# Designing an antibody Fv against thioredoxin

Target, thioredoxin from Pseudomonadota: MTDPRFTPVTEATFAERVLQARQPVLVKFEADWCGPCKVMAPVLGEIAEEYGPELTVATVDIDQNASLPHRYGVRGVPTMLLFKDGQVVGQKVGVTPKADVVAMLEETLRA

Starting Fv, numbered sequentially along each chain: VH: QVQLVQSGAEVKKPGSSVKVSCKASGGSFNNYRIHWVRQAPGQGLEWMGEILPIFGTTDYNQRFKGRVTITADESTSTAYMELSSLRSEDTAVYYCARIPLGDDIGLTVIWGQGTLVTVSS VL: DIVMTQTPLSLSVTPGQPASISCRSSQSVLYSGGISYLHWYLQKPGQSPQLLIYEASNRASGVPDRFSGSGSGTDFTLKISRVEAEDVGVYYCMQDLKLPHTFGQGTKLEIK

Predicted structure:
Amino acid sequence: MTDPRFTPVTEATFAERVLQARQPVLVKFEADWCGPCKVMAPVLGEIAEEYGPELTVATVDIDQNASLPHRYGVRGVPTMLLFKDGQVVGQKVGVTPKADVVAMLEETLRA
Amino acid sequence: QVQLVQSGAEVKKPGSSVKVSCKASGGSFNNYRIHWVRQAPGQGLEWMGEILPIFGTTDYNQRFKGRVTITADESTSTAYMELSSLRSEDTAVYYCARIPLGDDIGLTVIWGQGTLVTVSS
Amino acid sequence: DIVMTQTPLSLSVTPGQPASISCRSSQSVLYSGGISYLHWYLQKPGQSPQLLIYEASNRASGVPDRFSGSGSGTDFTLKISRVEAEDVGVYYCMQDLKLPHTFGQGTKLEIK
């Protein structure tokens, strides 16, 4: 279901909402069948609240948007890719402690 | 413009190893796939494997049965392909290619100039 | 392995005439999102390969519009609407849906 803290993104909206975004975008690749994706959702929800307008947290359903994981080399879910100025600047694969995601974000936002 | 510059031609004996380098001048590897492809004399193209440096992950053509190792060094924007236990049929030109991740607007693929590896018995 | 079969293997074309190259895969290269992971490369004499067409029908950056790709699933075609002298070389189709990635055996295009 939709979480108002997350921006759903599709193949059709990816360029506008991720590549052309003015703020960094943390994109979570996920699927309905992915149990570990549910473990990461509350972690990313907290991050979305804490960073407010300086970060967008987006979601991509890999079953409905198959070209995106292929083009970005995403092999499993959950995978988080951090975008800044249209470029991948960081990644986390699998369930990741909040502190590790925050550390990656701080390196990008402080740069 | 970005160019991929590969290391020079090599002559090797059967049973030895070769390590070919591929350096991106004026660019980086972080938002790219790096493929290795070879071409034996008078033959077609054969995919050997790839690395995705942002993930540090590799995939190999199992035809080589673990003889291929692909690595990348982000600090020097250089990828490496090492082929071990060389045989005469490994005589080929070895190419690297850089392919953008996620480019939805016009795909640009850049190839290295190729490296001739000759395995002579 | 997915076998890519090209026809013809050799093609002689009068300048200004069209050319057509077929590529057939032994398994579908169509992903569930409707994209065929089928690409066309040209290797000009003495040069490294260069991408012409990606995902069956999209022209790579800088590729003239006389090149077009079509097809889906297992059957693909590369067309050159009007062959020019610089089009000489070997054309390869390639799939990257499944490992290992595989190329067709190549089609050599020559000018009559």

Every structure and outcome here is a computed prediction, and no binding was measured.

## The heavy-chain loops

Step 1. Does VH p.Ile54Tyr undermine what the starting design, our first parent, already does well?

Result: Yes, it undermines predicted binding. VH Ile54 rests against target Val88, and its backbone hydrogen-bonds to target Gln91. Tyrosine trades both for contacts with target Val89, suggesting that the larger ring fits the original spot poorly.

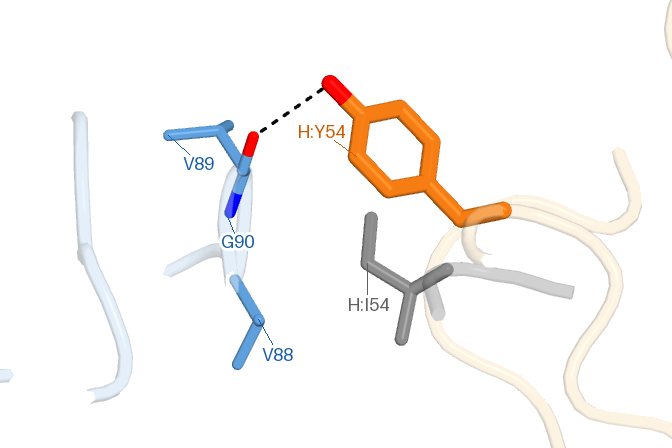
VH p.Ile54Tyr by target Val88 and Val89, with the old side chain gray, the new one orange and target residues blue. Throughout, dashed lines are the polar contacts of just the one model drawn; the text goes by what most predictions agree on, which may be fewer bonds.

Step 2. Does VH p.Asn31Leu strengthen the binder's hold on the target?

Result: No, predicted binding gets far weaker. VH Asn31 lies against target Gln87 and Val88 and hydrogen-bonds to the latter's backbone. Leucine's side chain cannot form that bond, which may be why the variant has no reliable placement.

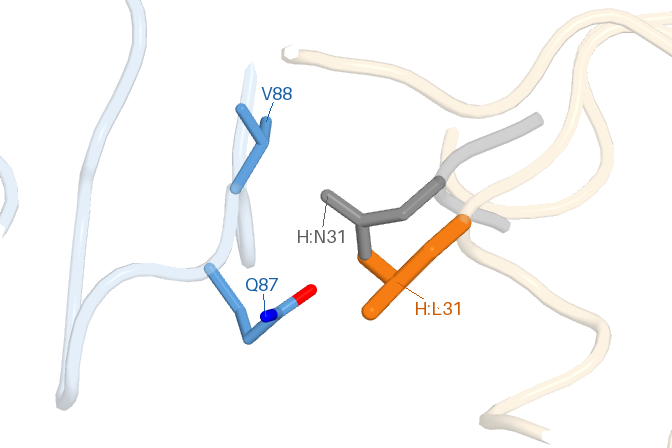
VH p.Asn31Leu beside target Gln87 and Val88.

## Where heavy and light loops meet

Step 3. Does VH p.Arg33Leu/p.Leu101Val with VL p.Tyr31Arg weaken or strengthen the association?

Result: It greatly weakens the modelled association. In the parent, VH Arg33 hydrogen-bonds to the backbone of target His70, VH Leu101 meets target Tyr72, and VL Tyr31 covers target Ala66. The variant's position is uncertain, and no single swap can be blamed.

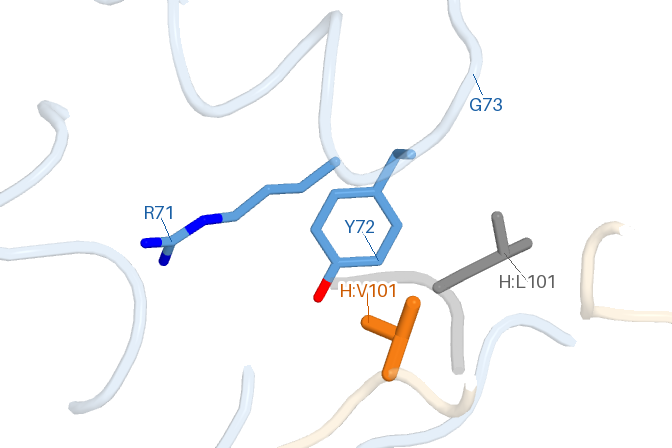
VH p.Leu101Val overlaid on the parent's pose, near target Tyr72.

Step 4. Does VH p.Asp103Pro with VL p.Gly33Asp/p.Tyr37Phe undermine the parent's binding?

Result: No, it is predicted to build on it, and this becomes the parent. VH Asp103 only grazes target Arg71, whereas proline's nonpolar ring settles against target Leu19 and Arg71. VL Asp33 reaches target Glu11, despite their like charges, and hydrogen-bonds to target Ser67, where glycine makes no lasting contact. VL Phe37 keeps target His70 and adds Ser67. Any of the three could contribute.

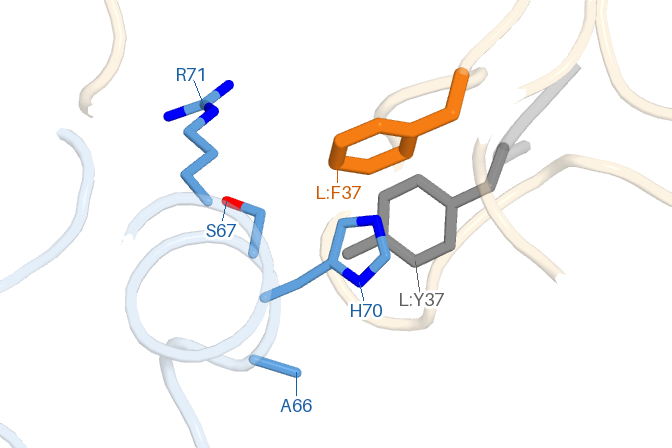
VL p.Tyr37Phe beside target Ser67 and His70.

Step 5. Does VH p.Arg33Gln/p.Thr58Asp/p.Pro103Gln strengthen the binder's hold?

Result: No, computed binding falls sharply. The swaps remove VH Arg33, which bonds to the backbone of target His70 and Arg71, and make VH position 103 polar beside target Leu19. VH Thr58 only brushes target Arg75. The variant cannot be placed with confidence, so the cause stays open.

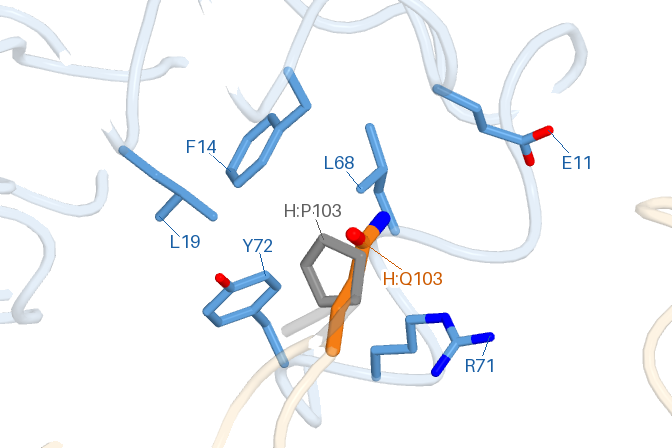
VH p.Pro103Gln among target Phe14, Leu19 and Arg71.

Step 6. Does VL p.Leu97Phe weaken or strengthen the association?

Result: It strengthens the predicted association and is carried forward. Neither side chain makes much contact with target His70. However, VL Tyr31 gains a hydrogen bond to that histidine, VL Ser32 gains one to the backbone of target Asp63, and VL Asp33 meets target Asn65. The ring may act indirectly, by settling CDR-L1.

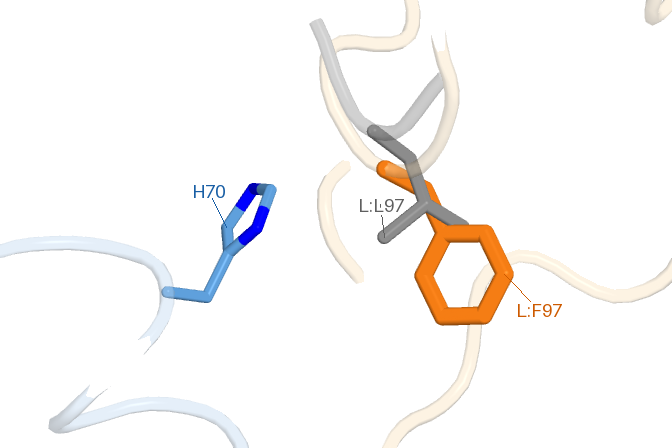
VL p.Leu97Phe near target His70.

Step 7. Does VH p.Ile54Asn/p.Phe55Asn with VL p.Phe97Asn undermine what the parent does well?

Result: Yes, it severely undermines modelled binding. In the parent, VH Ile54 and Phe55 cover a largely nonpolar patch including target Leu81, Val88 and Val93. Small polar asparagines probably suit it badly, though the useful VL Phe97 goes too and no dependable pose emerges.

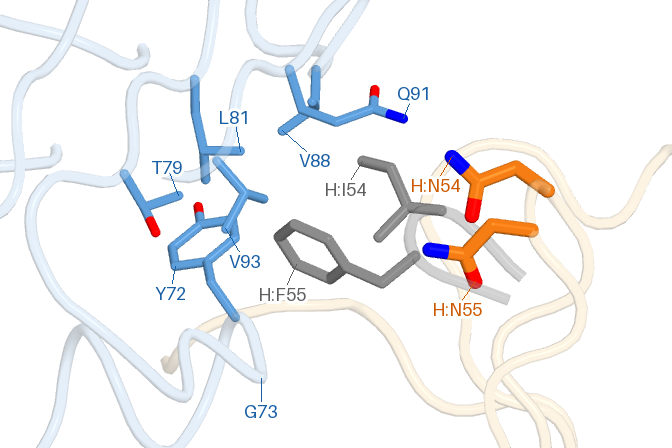
VH p.Ile54Asn/p.Phe55Asn overlaid on the parent's pose, by target Leu81, Val88 and Val93.

## CDR-L1 and the heavy-chain contacts

Step 8. Does VL p.Ile35Asn strengthen the binder's hold?

Result: No, predicted binding stays roughly where it was, and the parent is kept. Isoleucine leans on target Glu11 and Ser67, while asparagine hydrogen-bonds to both. This polar surface seems to accept either kind of contact.

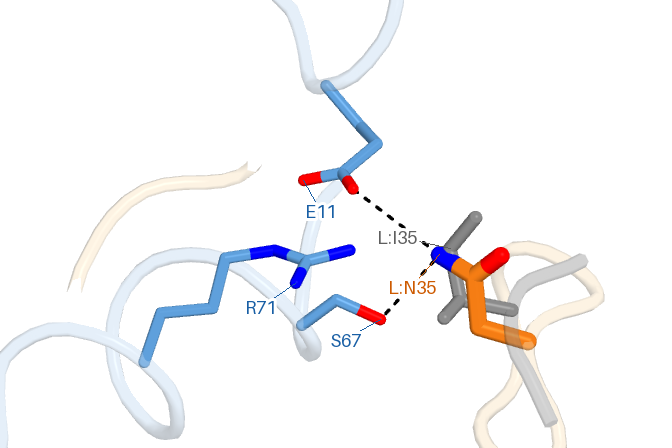
VL p.Ile35Asn beside target Glu11 and Ser67.

Step 9. Does VH p.Arg33His/p.Ile54Gln with VL p.Asp33Ser weaken or strengthen the association?

Result: It weakens the computed association greatly. Histidine, shorter than arginine, loses the bonds to the backbone of target His70 and Arg71, and VL Ser33 loses those to target Ala66 and Ser67. VH Gln54 bonds to the backbone of target Val88, apparently too little compensation, while VH Phe55 leaves target Leu81.

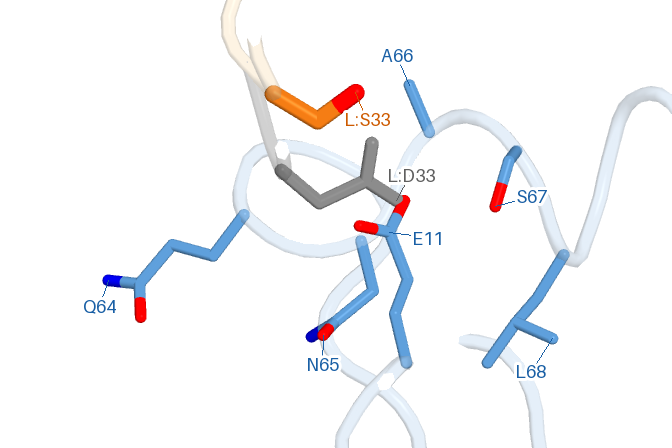
VL p.Asp33Ser near target Glu11, Ala66 and Ser67.

Step 10. Does VH p.Asn31Gly/p.Leu101Gly/p.Leu107Ile undermine the parent's binding?

Result: Yes, the predicted loss is large. Lacking side chains, VH Gly31 and Gly101 hardly reach target Val88 and Tyr72, respectively. VH position 107 has no lasting target contact either way, so the glycines are the likelier cause.

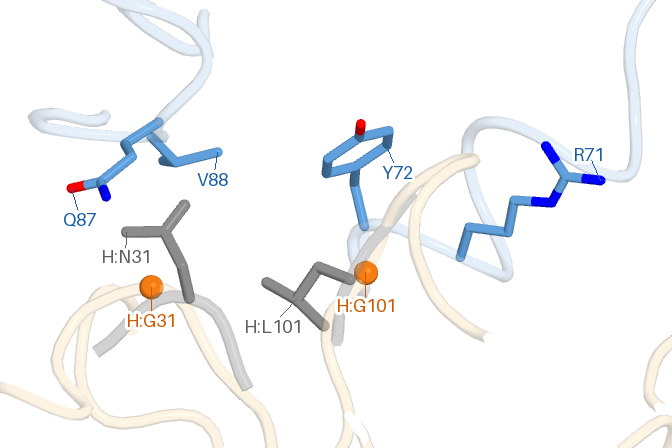
VH p.Asn31Gly/p.Leu101Gly with target Tyr72, Gln87 and Val88.

Step 11. Does VH p.Asn31Pro with VL p.Tyr31Asn/p.Asp33Thr strengthen the binder's hold?

Result: No, binding is expected to get far weaker. Each replaced residue hydrogen-bonds to the target: VH Asn31 to Val88, VL Tyr31 to His70, and VL Asp33 to Ala66 and Ser67. Those bonds probably suffer, but the new pose is too uncertain to tell.

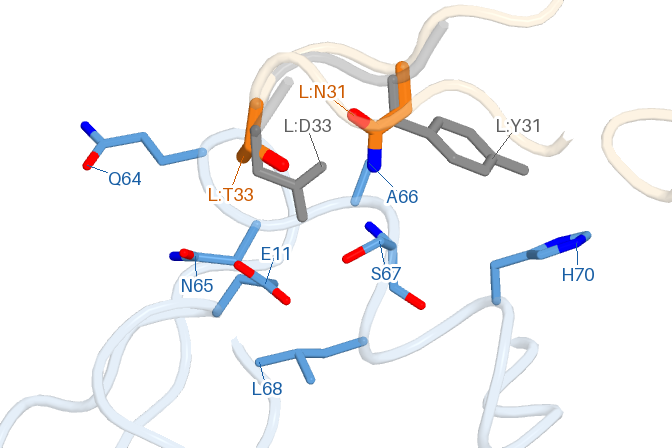
VL p.Tyr31Asn/p.Asp33Thr overlaid on the parent's pose, near target Ala66, Ser67 and His70.

Step 12. Does VL p.Asp33Gln weaken or strengthen the association?

Result: It weakens the predicted association. Aspartate hydrogen-bonds to the backbone of target Ala66 and Ser67 and to the serine's side chain. Glutamine instead rests against target Gln64. A short, negative side chain probably suits the start of this target helix, where backbone amides are exposed.

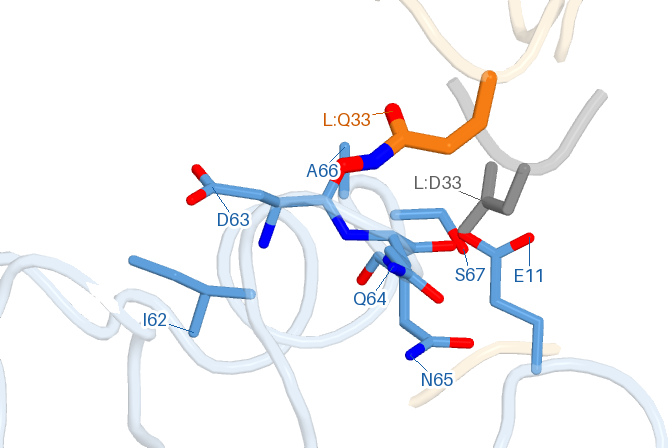
VL p.Asp33Gln beside target Gln64, Ala66 and Ser67.

## CDR-H2, CDR-H3 and their neighbours

Step 13. Does VH p.Asn31Val/p.Leu52His/p.Pro103Ile undermine what the parent does well?

Result: Yes, modelled binding drops steeply. Valine cannot reproduce the side-chain bond from VH Asn31 to target Val88, histidine brings a polar ring near target Tyr72, and isoleucine replaces a rigid proline against target Phe14. Without a trustworthy pose, each remains a possible cause.

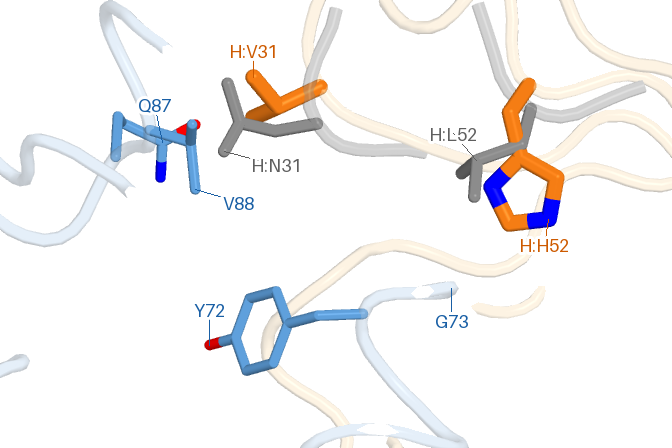
VH p.Asn31Val/p.Leu52His overlaid on the parent's pose, by target Tyr72, Gly73 and Val88.

Step 14. Does VH p.Ser28Thr/p.Leu52Ile with VL p.Asp96Asn strengthen the binder's hold?

Result: Yes, it strengthens predicted binding and becomes the parent. Before and after, VH position 28 has no stable target contact, VH position 52 skims target Tyr72 and Gly73, and the backbone of VL position 96 bonds to target His70. The contacts do not explain the gain.

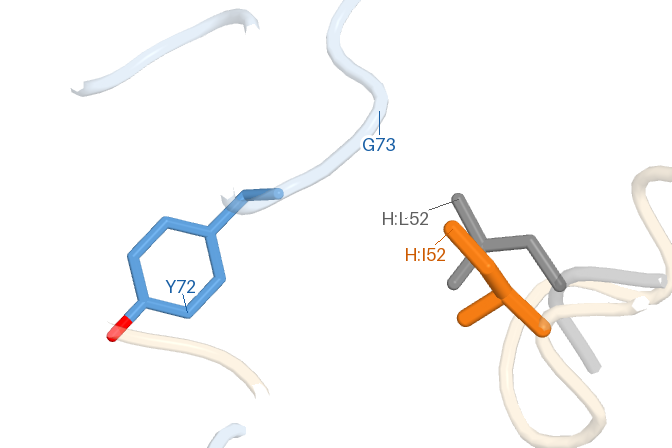
VH p.Leu52Ile near target Tyr72 and Gly73.

Step 15. Does VH p.Pro103Asp with VL p.Asp33Gly/p.Phe37Tyr weaken or strengthen the association?

Result: It weakens the computed association. Reversing step 4 removes proline's contacts with target Phe14 and Leu19 and the hydrogen bonds of VL Asp33, while VL position 37 loses target Arg71. New bonds to that arginine, including a salt bridge from VH Asp104, apparently fail to compensate.

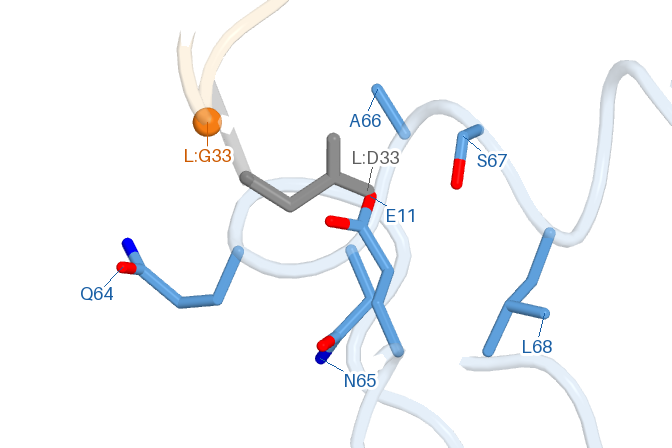
VL p.Asp33Gly beside target Asn65, Ala66 and Ser67.

Step 16. Does VH p.Asn30Asp/p.Asn31Asp/p.Gly102Ala undermine the parent's binding?

Result: Yes, predicted binding is far weaker. Unlike VH Asn31, aspartate has no side-chain donor for the backbone of target Val88. The other swaps add charge near target Gln87 and bulk near target Arg71 and Tyr72, where the parent makes only light contact. Any could matter, and the variant's placement is unresolved.

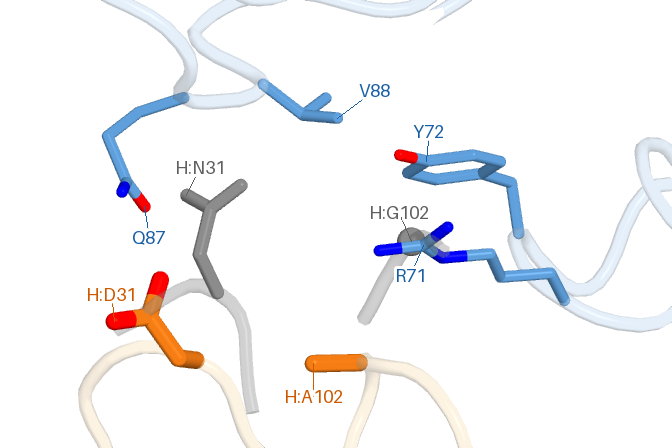
VH p.Asn31Asp/p.Gly102Ala with target Arg71, Tyr72, Gln87 and Val88.

## The whole interface

The best design comes from step 14 and is predicted to bind far better than the start. It carries VH p.Ser28Thr/p.Leu52Ile/p.Asp103Pro and VL p.Gly33Asp/p.Tyr37Phe/p.Asp96Asn/p.Leu97Phe.

Final Fv: VH: QVQLVQSGAEVKKPGSSVKVSCKASGGTFNNYRIHWVRQAPGQGLEWMGEIIPIFGTTDYNQRFKGRVTITADESTSTAYMELSSLRSEDTAVYYCARIPLGPDIGLTVIWGQGTLVTVSS VL: DIVMTQTPLSLSVTPGQPASISCRSSQSVLYSDGISFLHWYLQKPGQSPQLLIYEASNRASGVPDRFSGSGSGTDFTLKISRVEAEDVGVYYCMQNFKLPHTFGQGTKLEIK

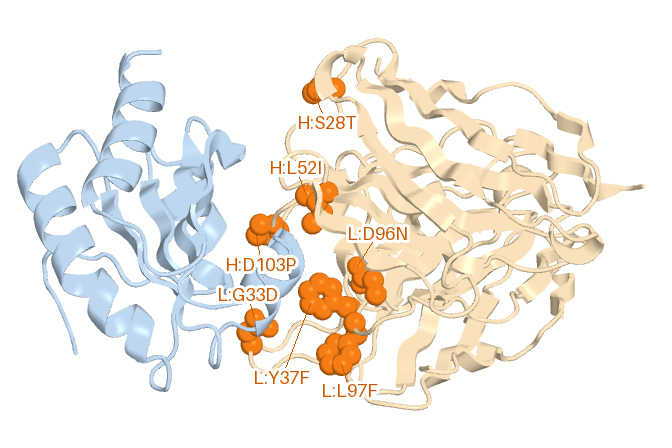
The final complex, with the target pale blue, the binder pale orange and side chains changed from the start as orange spheres.

In VH, the predictions favor asparagine at 31 for the backbone of target Val88, with nonpolar Ile54 and Phe55 over target Val88 and Leu81. They also favor VH Arg33 reaching the backbone of target His70 and Arg71, VH Leu101 on target Tyr72, and VH Pro103 by target Phe14 and Leu19. Of these positions, only 31 and 54 are tested alone.

In VL, they favor aspartate at 33 for target Ala66 and Ser67, and aromatic rings at 31, 37 and 97 around target His70, with single swaps supporting 33 and 97. VL position 35 accepts isoleucine or asparagine. Salt bridges from VH Asp59 to target Arg75 and VL Glu55 to target Arg71 are present but untested.

The predictions argue against replacing VH Asn31, putting tyrosine at VH 54 or lengthening VL Asp33 to glutamine, and against stripping several established contacts at once.